The target was 5-carboxymethyl-2-hydroxymuconate delta isomerase from Streptomyces. Its binding site was a largely helical surface, with alanine, leucine and glycine residues bordered by charged side chains.

The target sequence, which may represent one domain of the enzyme, was: MPHITVDCTAQVRDRLTRRAFTERLNALVVGAVDSAGTCKIFLRAATETFVVGGSGGGAFVHVDIGLLAGRTEEQKGRLSEAVLSLLDELLGADGGGEPVLSVEVRDLAPSYRLSRGGRRMSLPVPAGAVG

The binder was a 119-residue nanobody that began as: QVQLQESGGGLVQAGGSLRLSCAASGSTPDIFMMGWYRQAPGKLRELVAAIYRNDLITYADSVKGRFTISRDNAKNTVYLQMNSLKAEDTAVYYCNAHEFTPKGVLKYWGQGTQVTVSS

Folding the sequences together gives this model.
């Protein structure tokens, strides 16, 4: 189950939620990683923010996507670009300014555990984690 | 290179139905999304419906319950069944596909098909 954190300013959160951002992000990520599951998405708006050199009041979005290990850096990078493309669509040319956009896809730590429906899920142990 | 060919647009009375089709040609195993956007005069192009390669589906709120996207796996074709049409559904409807590339995502667009809903 992908673990996704979205950090943004409150202005950007409001723009995204009006366009069904979390539903679209879920469908994009689950579809891109060819998973039958759903994502855990945490949409968090900071109460105070600062972006050095940013015009327009320091607006930003950062999306962090944690996946089980096993994908190449190319596969993770193209997923980052797909999510950036979604953000461009939702935030571009809508009159709200130009927020700083960033996306990272990373492997979940070998310590990651998942419980779902009261059952501990079996997860593969990455080869580098044991040896 | 992917080519998208749309069909099924036209004039229909309010409350009526239309079915749009979009056939994708070309060899591209890395298409991960196909869908429909629409653009009415004076408005921005908006997503209507999308289907992802594991059959996850996203709809715009304005069409939920009235429109259905589906896919024919054998024909590389997606369909948009549009029921209970309203005047505000009048727009040019564009088929769209997203493909992973080594550098990111490439988007393909059809030429568009006009849907006009009369009262």
């Amino acid at each position: 189950m992908p673990h996704i954190t979205v950090d943004c300013t409150a202005q950007v959160r409001d723009r995204l939620t009006r366009r069904a951002f979390t539903e679209r992000l879920n469908a994009l990520v689950v579809g891109a990683v060819d998973s039958a599951g759903t994502c855990k998405i945490f949409l968090r708006a900071a109460t105070e923010t600062f972006v050095v050199g940013g015009s327009g009041g320091g607006a930003f979005v950062h999306v962090d996507i944690g996946l089980l290990a096993g994908r190449t850096e190319e596969q993770k990078g193209r997923l980052s670009e797909a999510v950036l493309s979604l953000l461009d669509e939702l935030l571009g040319a809508d009159g709200g300014g130009e927020p700083v956009l960033s996306v990272e896809v990373r492997d979940l730590a070998p310590s990651y555990r998942l419980s779902r429906g009261g059952r501990r899920m079996s997860l593969p142990v990455p080869a580098g984690a044991v040896g | 290179q992917v080519q998208l060919q749309e069909s099924g647009g036209g004039l229909v009375q309010a409350g009526g139905s239309l079915r749009l089709s979009c056939a994708a040609s070309g060899s591209t195993p890395d298409i991960f999304m196909m869908g429909w956007y629409r653009q009415a005069p004076g408005k921005l192009r908006e997503l209507v419906a999308a289907i992802y390669r594991n059959d996850l589906i996203t709809y715009a709120d304005s069409v939920k319950g009235r429109f259905t996207i589906s896919r024919d796996n054998a024909k590389n074709t997606v369909y948009l069944q549009m029921n209970s049409l309203k005047a505000e559904d009048t727009a040019v409807y564009y088929c769209n596909a997203h493909e992973f590339t080594p550098k990111g995502v490439l988007k393909y667009w059809g030429q568009g098909t006009q849907v006009t809903v009369s009262s």

Residues are numbered sequentially along each chain, not by an antibody convention. Every structure and every effect on binding described here came from computation rather than experiment. In each step, mutations were made in the best design so far, called the baseline, and the variant was compared with it.

The first step was F32Y, in the binder's CDR1 loop, where Phe32 only grazed the target's Leu28 and Ala82. The mutation was predicted to stabilize the complex, and it entered the baseline. Tyr32 rested against both residues, which suggested that the ring now covered this nonpolar patch better. Elsewhere, binder Thr58 gained contact with target Arg24, and binder Arg53 exchanged its hydrogen bonds to the backbone of target Gly31 and Ala32 for packing against Gly31.

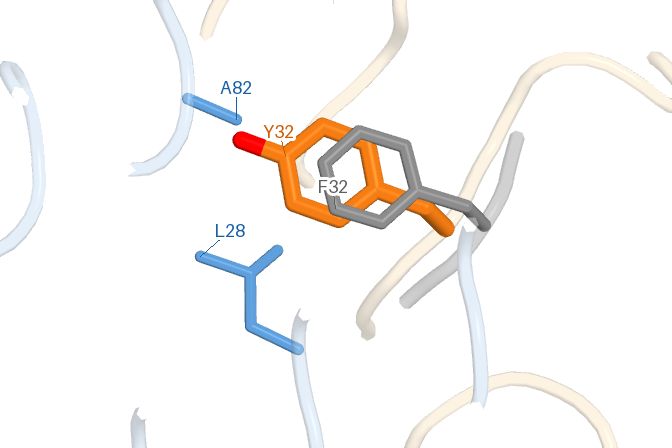
F32Y beside target Leu28 and Ala82, with the old side chain in gray, the new one in orange and target residues in blue. In every panel, a dashed line is a polar contact in that particular model; a bond that most other predictions lack is treated as absent in the text.

Step 2 combined Y52F and R53F in CDR2 with V105I in CDR3. On the target, Ala27 and Leu28 lay against the binder's Tyr52, Gly31 against its Arg53, and Ala82 against its Val105. The set was predicted to destabilize the complex severely. No reliable binding arrangement emerged, so the loss could not be traced to any one mutation.

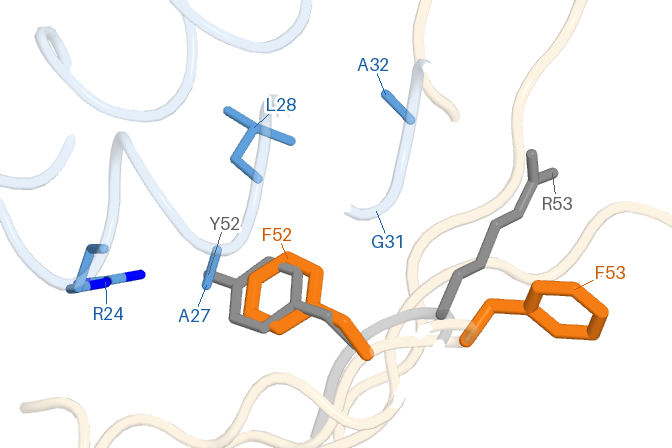
Y52F and R53F, overlaid on the earlier pose near target Ala27, Leu28 and Gly31.

Step 3 made Y32F, L56M and F100I. Tyr32 covered target Leu28 and Ala82, Leu56 in CDR2 met target Ala27 and Val30, and Phe100 in CDR3 spanned target Ala32, Arg78 and Ala82. A large destabilization was predicted. Phe32 and Met56 kept the same partners, but Ile100 fell short of Ala32, and binder Arg53 left target Gly31. Isoleucine may have covered less surface than the broad ring, although its effect was not isolated.

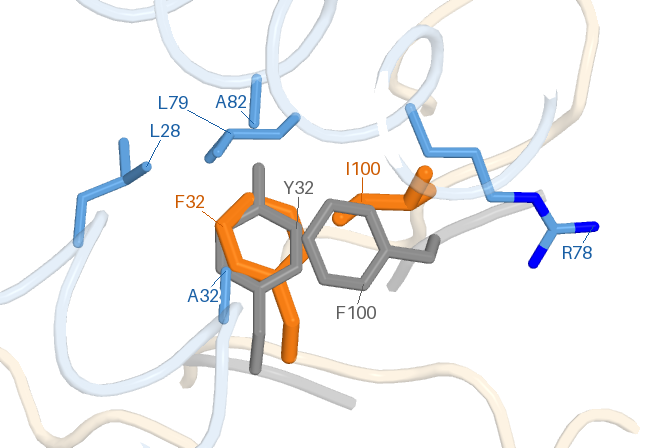
F100I and Y32F with target Leu28, Ala32, Arg78 and Ala82.

In step 4, Y52F was paired with T58N, also in CDR2. Tyr52 sat on target Ala27 and Leu28, and Thr58 on target Glu23 and Arg24. The pair was predicted to destabilize the complex greatly. Phe52 retained its neighbors and added target Gly31, but Asn58 lost Glu23, and binder Tyr32 and Arg53 slipped off target Ala82 and Gly31, respectively. Either the missing tyrosine hydroxyl or the more polar residue at 58 could have been responsible.

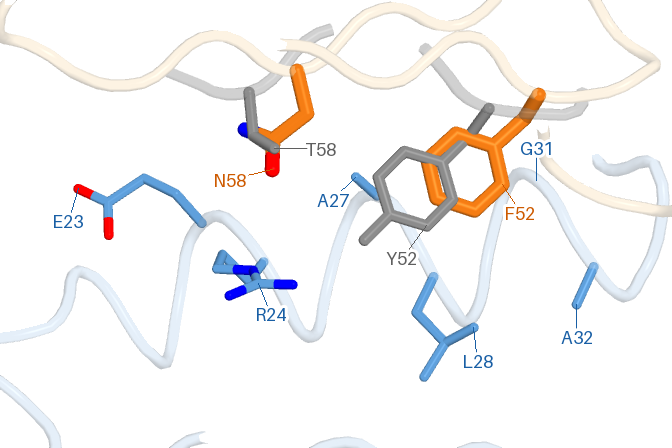
Y52F and T58N with target Glu23, Arg24, Ala27, Leu28 and Gly31.

Step 5 introduced K107V alone, replacing a CDR3 lysine that hydrogen-bonded to target Ser85. Predicted stability was essentially unchanged, and the baseline kept its lysine. Val107 made only glancing contact with Ser85, so the bond apparently contributed little, as is common when water can satisfy the same polar groups.

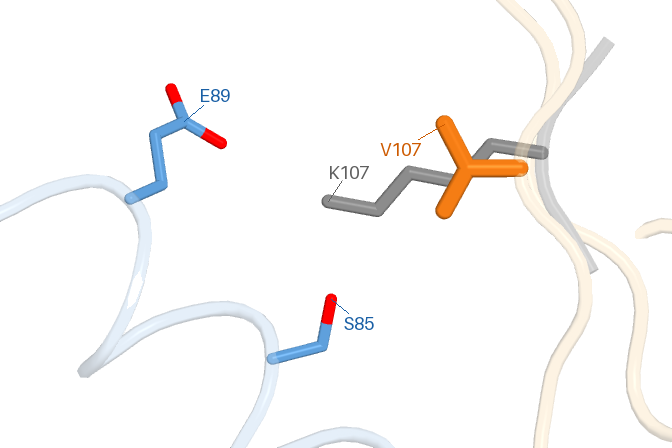
K107V beside target Ser85 and Glu89.

Step 6, Y32R, put arginine in place of the ring lying against target Leu28 and Ala82. This single mutation was predicted to destabilize the complex sharply, and the nanobody could no longer be placed with confidence. A flexible, charged side chain was probably a poor match for a patch that offered it no compensating charge.

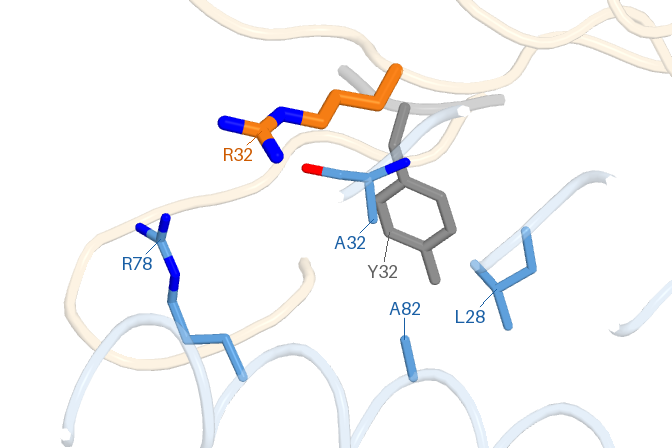
Y32R, overlaid on the earlier pose among target Leu28, Ala32, Arg78 and Ala82.

Step 7 brought together Y52V, N54I and P102E. Tyr52 contacted target Ala27 and Leu28, Asn54 in CDR2 hydrogen-bonded to target Asp34, and Pro102 in CDR3 brushed target Glu74. The prediction was a much less stable complex, with no dependable geometry. Losing a ring, removing a hydrogen bond and bringing two glutamates together were all plausible causes.

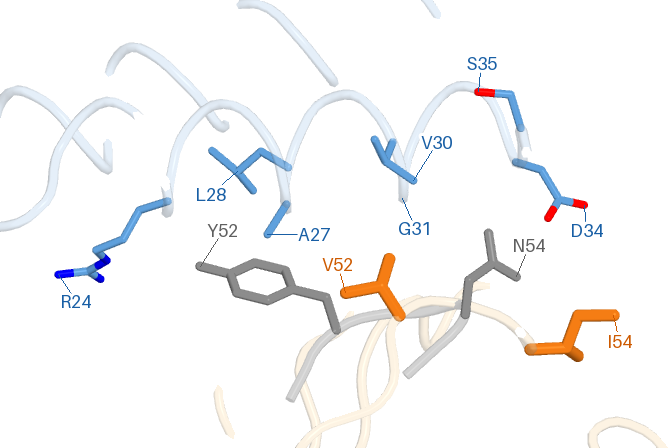
Y52V and N54I with target Ala27, Leu28, Asp34 and Ser35.

Step 8 changed CDR3 through H98D and P102S. His98 had no persistent target partner, and Pro102 only skimmed target Glu74. Together the mutations were predicted to destabilize the complex markedly. Neither new residue gained a contact, while binder Tyr32, Arg53 and Lys107 lost their respective interactions with target Ala82, Gly31 and Ser85. Contacts at the mutated positions did not explain the result; a change in loop shape was one possibility.

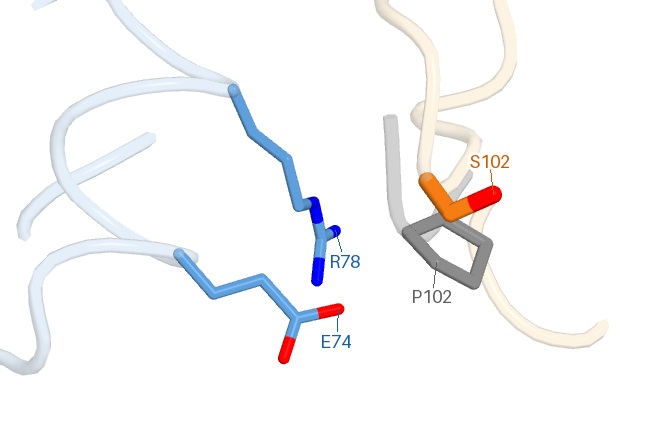
P102S near target Glu74 and Arg78.

Step 9 joined Y32F to N54R. Tyr32 lay on target Leu28 and Ala82, and Asn54 donated a hydrogen bond to target Asp34. The pair was predicted to stabilize the complex, and both mutations were carried forward. Phe32 kept both partners, while Arg54 lay along Asp34, formed a salt bridge with it and hydrogen-bonded to the backbone of target Ser35. Because position 32 had reverted, this baseline differed from the starting design by N54R alone. Its advantage over the start therefore belonged to arginine, probably through charge pairing with Asp34.

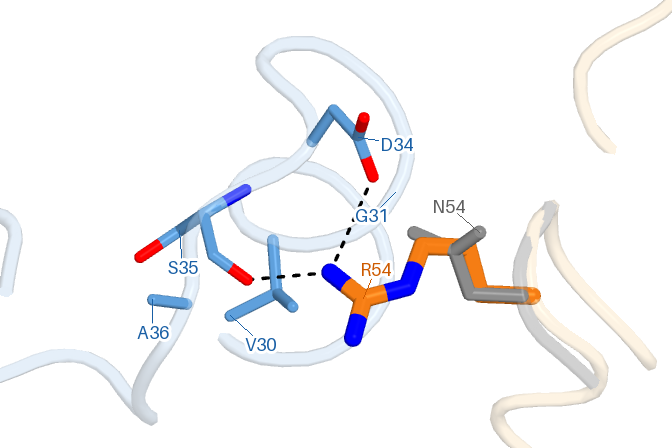
N54R with target Gly31, Asp34 and Ser35.

Step 10 tested R53S and L56I. Arg53 touched target Gly31 but lay near the like charge of target Arg78, and Leu56 rested on target Ala27 and Val30. These mutations were predicted to destabilize the complex substantially. Both new residues preserved the local packing, and binder Lys107 gained a salt bridge to target Glu89, but binder Thr58 lost target Arg24 and binder Phe100 lost target Ala32. Any relief of charge repulsion seemed to be outweighed by a poorer overall fit.

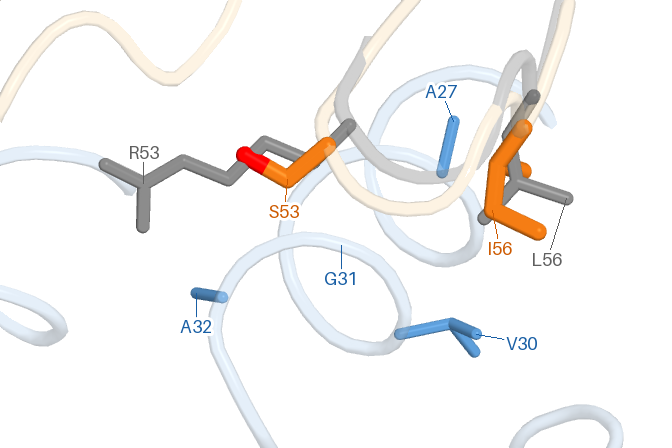
L56I and R53S with target Ala27, Val30, Gly31 and Ala32.

In step 11, L56A shortened the leucine on target Ala27 and Val30, and I57T altered a neighbor with no lasting target contact. The variant was predicted to destabilize the complex, though less drastically than the previous one. Ala56 reached only Ala27, which Thr57 also grazed. Binder Arg54 switched backbone partners from target Ser35 to Gly31 and Val33, and binder Thr58 left target Glu23 and Arg24. Leucine's reach may have helped to seat the whole loop.

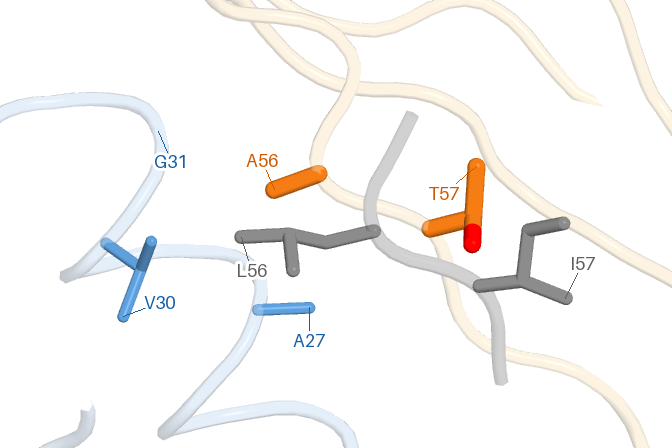
L56A and I57T beside target Ala27, Val30 and Gly31.

Step 12 comprised M33Q, Y52L and R54N. Met33 in CDR1 lightly touched target Arg24. In this baseline, Tyr52 hydrogen-bonded to that arginine while covering target Ala27 and Leu28, and Arg54 engaged target Asp34 and Ser35. The combination was predicted to destabilize the complex heavily and gave no trustworthy structure. Since asparagine at 54 had supported a defined interface before, suspicion fell mainly on the other two mutations.

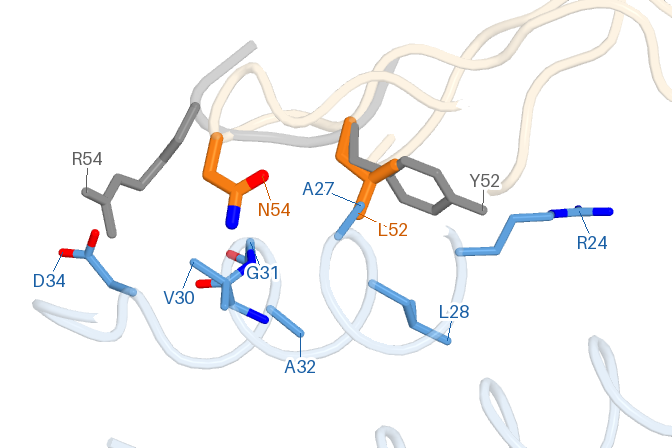
Y52L and R54N, overlaid on the earlier pose near target Arg24, Ala27, Leu28 and Asp34.

Step 13 applied Y52W, R53M and T101D. Tyr52 met target Arg24, Ala27 and Leu28, Arg53 met target Gly31, and Thr101 in CDR3 just reached target Arg78. Strong destabilization was predicted, and the binding mode was left uncertain. The charge changes might have suited Arg78, but tryptophan may have been too bulky for its place; without reliable contacts, the cause remained open.

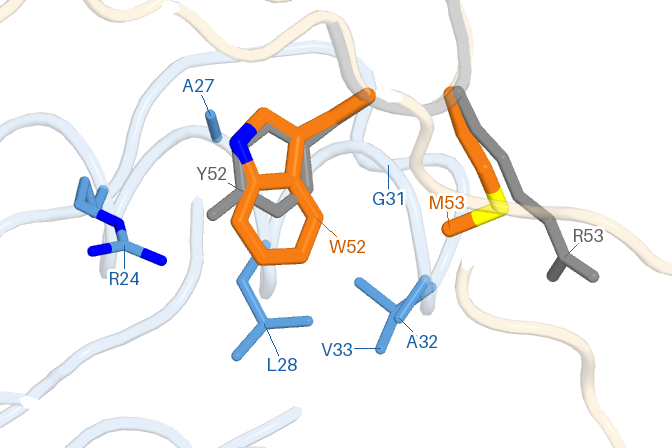
Y52W and R53M, overlaid on the earlier pose near target Arg24, Ala27, Leu28 and Gly31.

Step 14 coupled F32Y with Y52K. Both original rings touched target Leu28, with Phe32 also reaching target Ala82, and Tyr52 target Arg24 and Ala27. The mutations were predicted to destabilize the complex severely, and no convincing placement was found. Tyrosine had already been accommodated at 32, so Lys52 was the likelier cause: it removed an aromatic surface and could have brought positive charge close to Arg24.

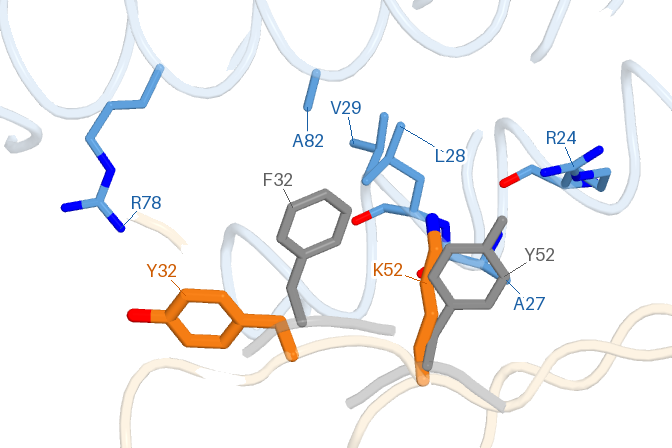
Y52K and F32Y, overlaid on the earlier pose near target Arg24, Ala27, Leu28 and Ala82.

Step 15 combined F32Y, R54K and T58V. Phe32 contacted target Leu28 and Ala82, Arg54 bonded to target Asp34 and Ser35, and Thr58 lay against target Glu23 and Arg24. The set was predicted to stabilize the complex and became the baseline. Tyr32 and Val58 kept the same partners, and Lys54 preserved the salt bridge and backbone hydrogen bond while adding target Gly31. Binder Phe100 gained target Ala82, although framework Lys64 lost its salt bridge to target Glu23. These conservative changes may have refined the packing, but none could be credited individually.

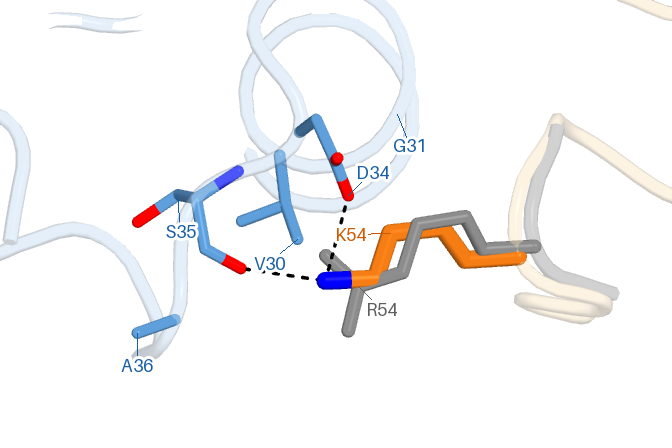
R54K with target Gly31, Asp34 and Ser35.

This design was the best overall. It carried F32Y, N54K and T58V relative to the start and was predicted to form a far more stable complex, with a confidently modelled interface. Its sequence was: QVQLQESGGGLVQAGGSLRLSCAASGSTPDIYMMGWYRQAPGKLRELVAAIYRKDLIVYADSVKGRFTISRDNAKNTVYLQMNSLKAEDTAVYYCNAHEFTPKGVLKYWGQGTQVTVSS

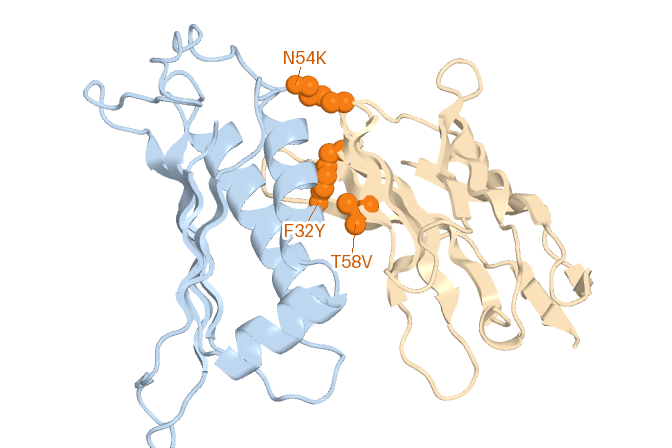
The whole final complex, with the target in pale blue, the binder in pale orange and side chains that differ from the start as orange spheres.

Taken together, the predictions favored aromatic coverage of the target's nonpolar helical surface. That meant tyrosine or phenylalanine at binder position 32 over Leu28 and Ala82, tyrosine at 52 over Ala27 and Leu28 with a hydrogen bond to Arg24, and phenylalanine at 100 across Ala32, Arg78 and Ala82. Every variant that replaced Tyr52 fared much worse, although each also carried other mutations.

Around these rings, the predictions favored arginine or lysine at binder position 54 to pair with target Asp34, leucine at 56 to reach target Val30, and valine or threonine at 58. Binder Asp30 paired with target Arg78, and framework Tyr37, Leu44 and Leu47 added contacts, but none of these was varied; Lys107 appeared replaceable. The predictions argued most directly against arginine at 32 and, less specifically, against combinations that replaced Tyr52 or Arg53, trimmed Leu56 or Phe100, or altered His98 and Pro102 in CDR3.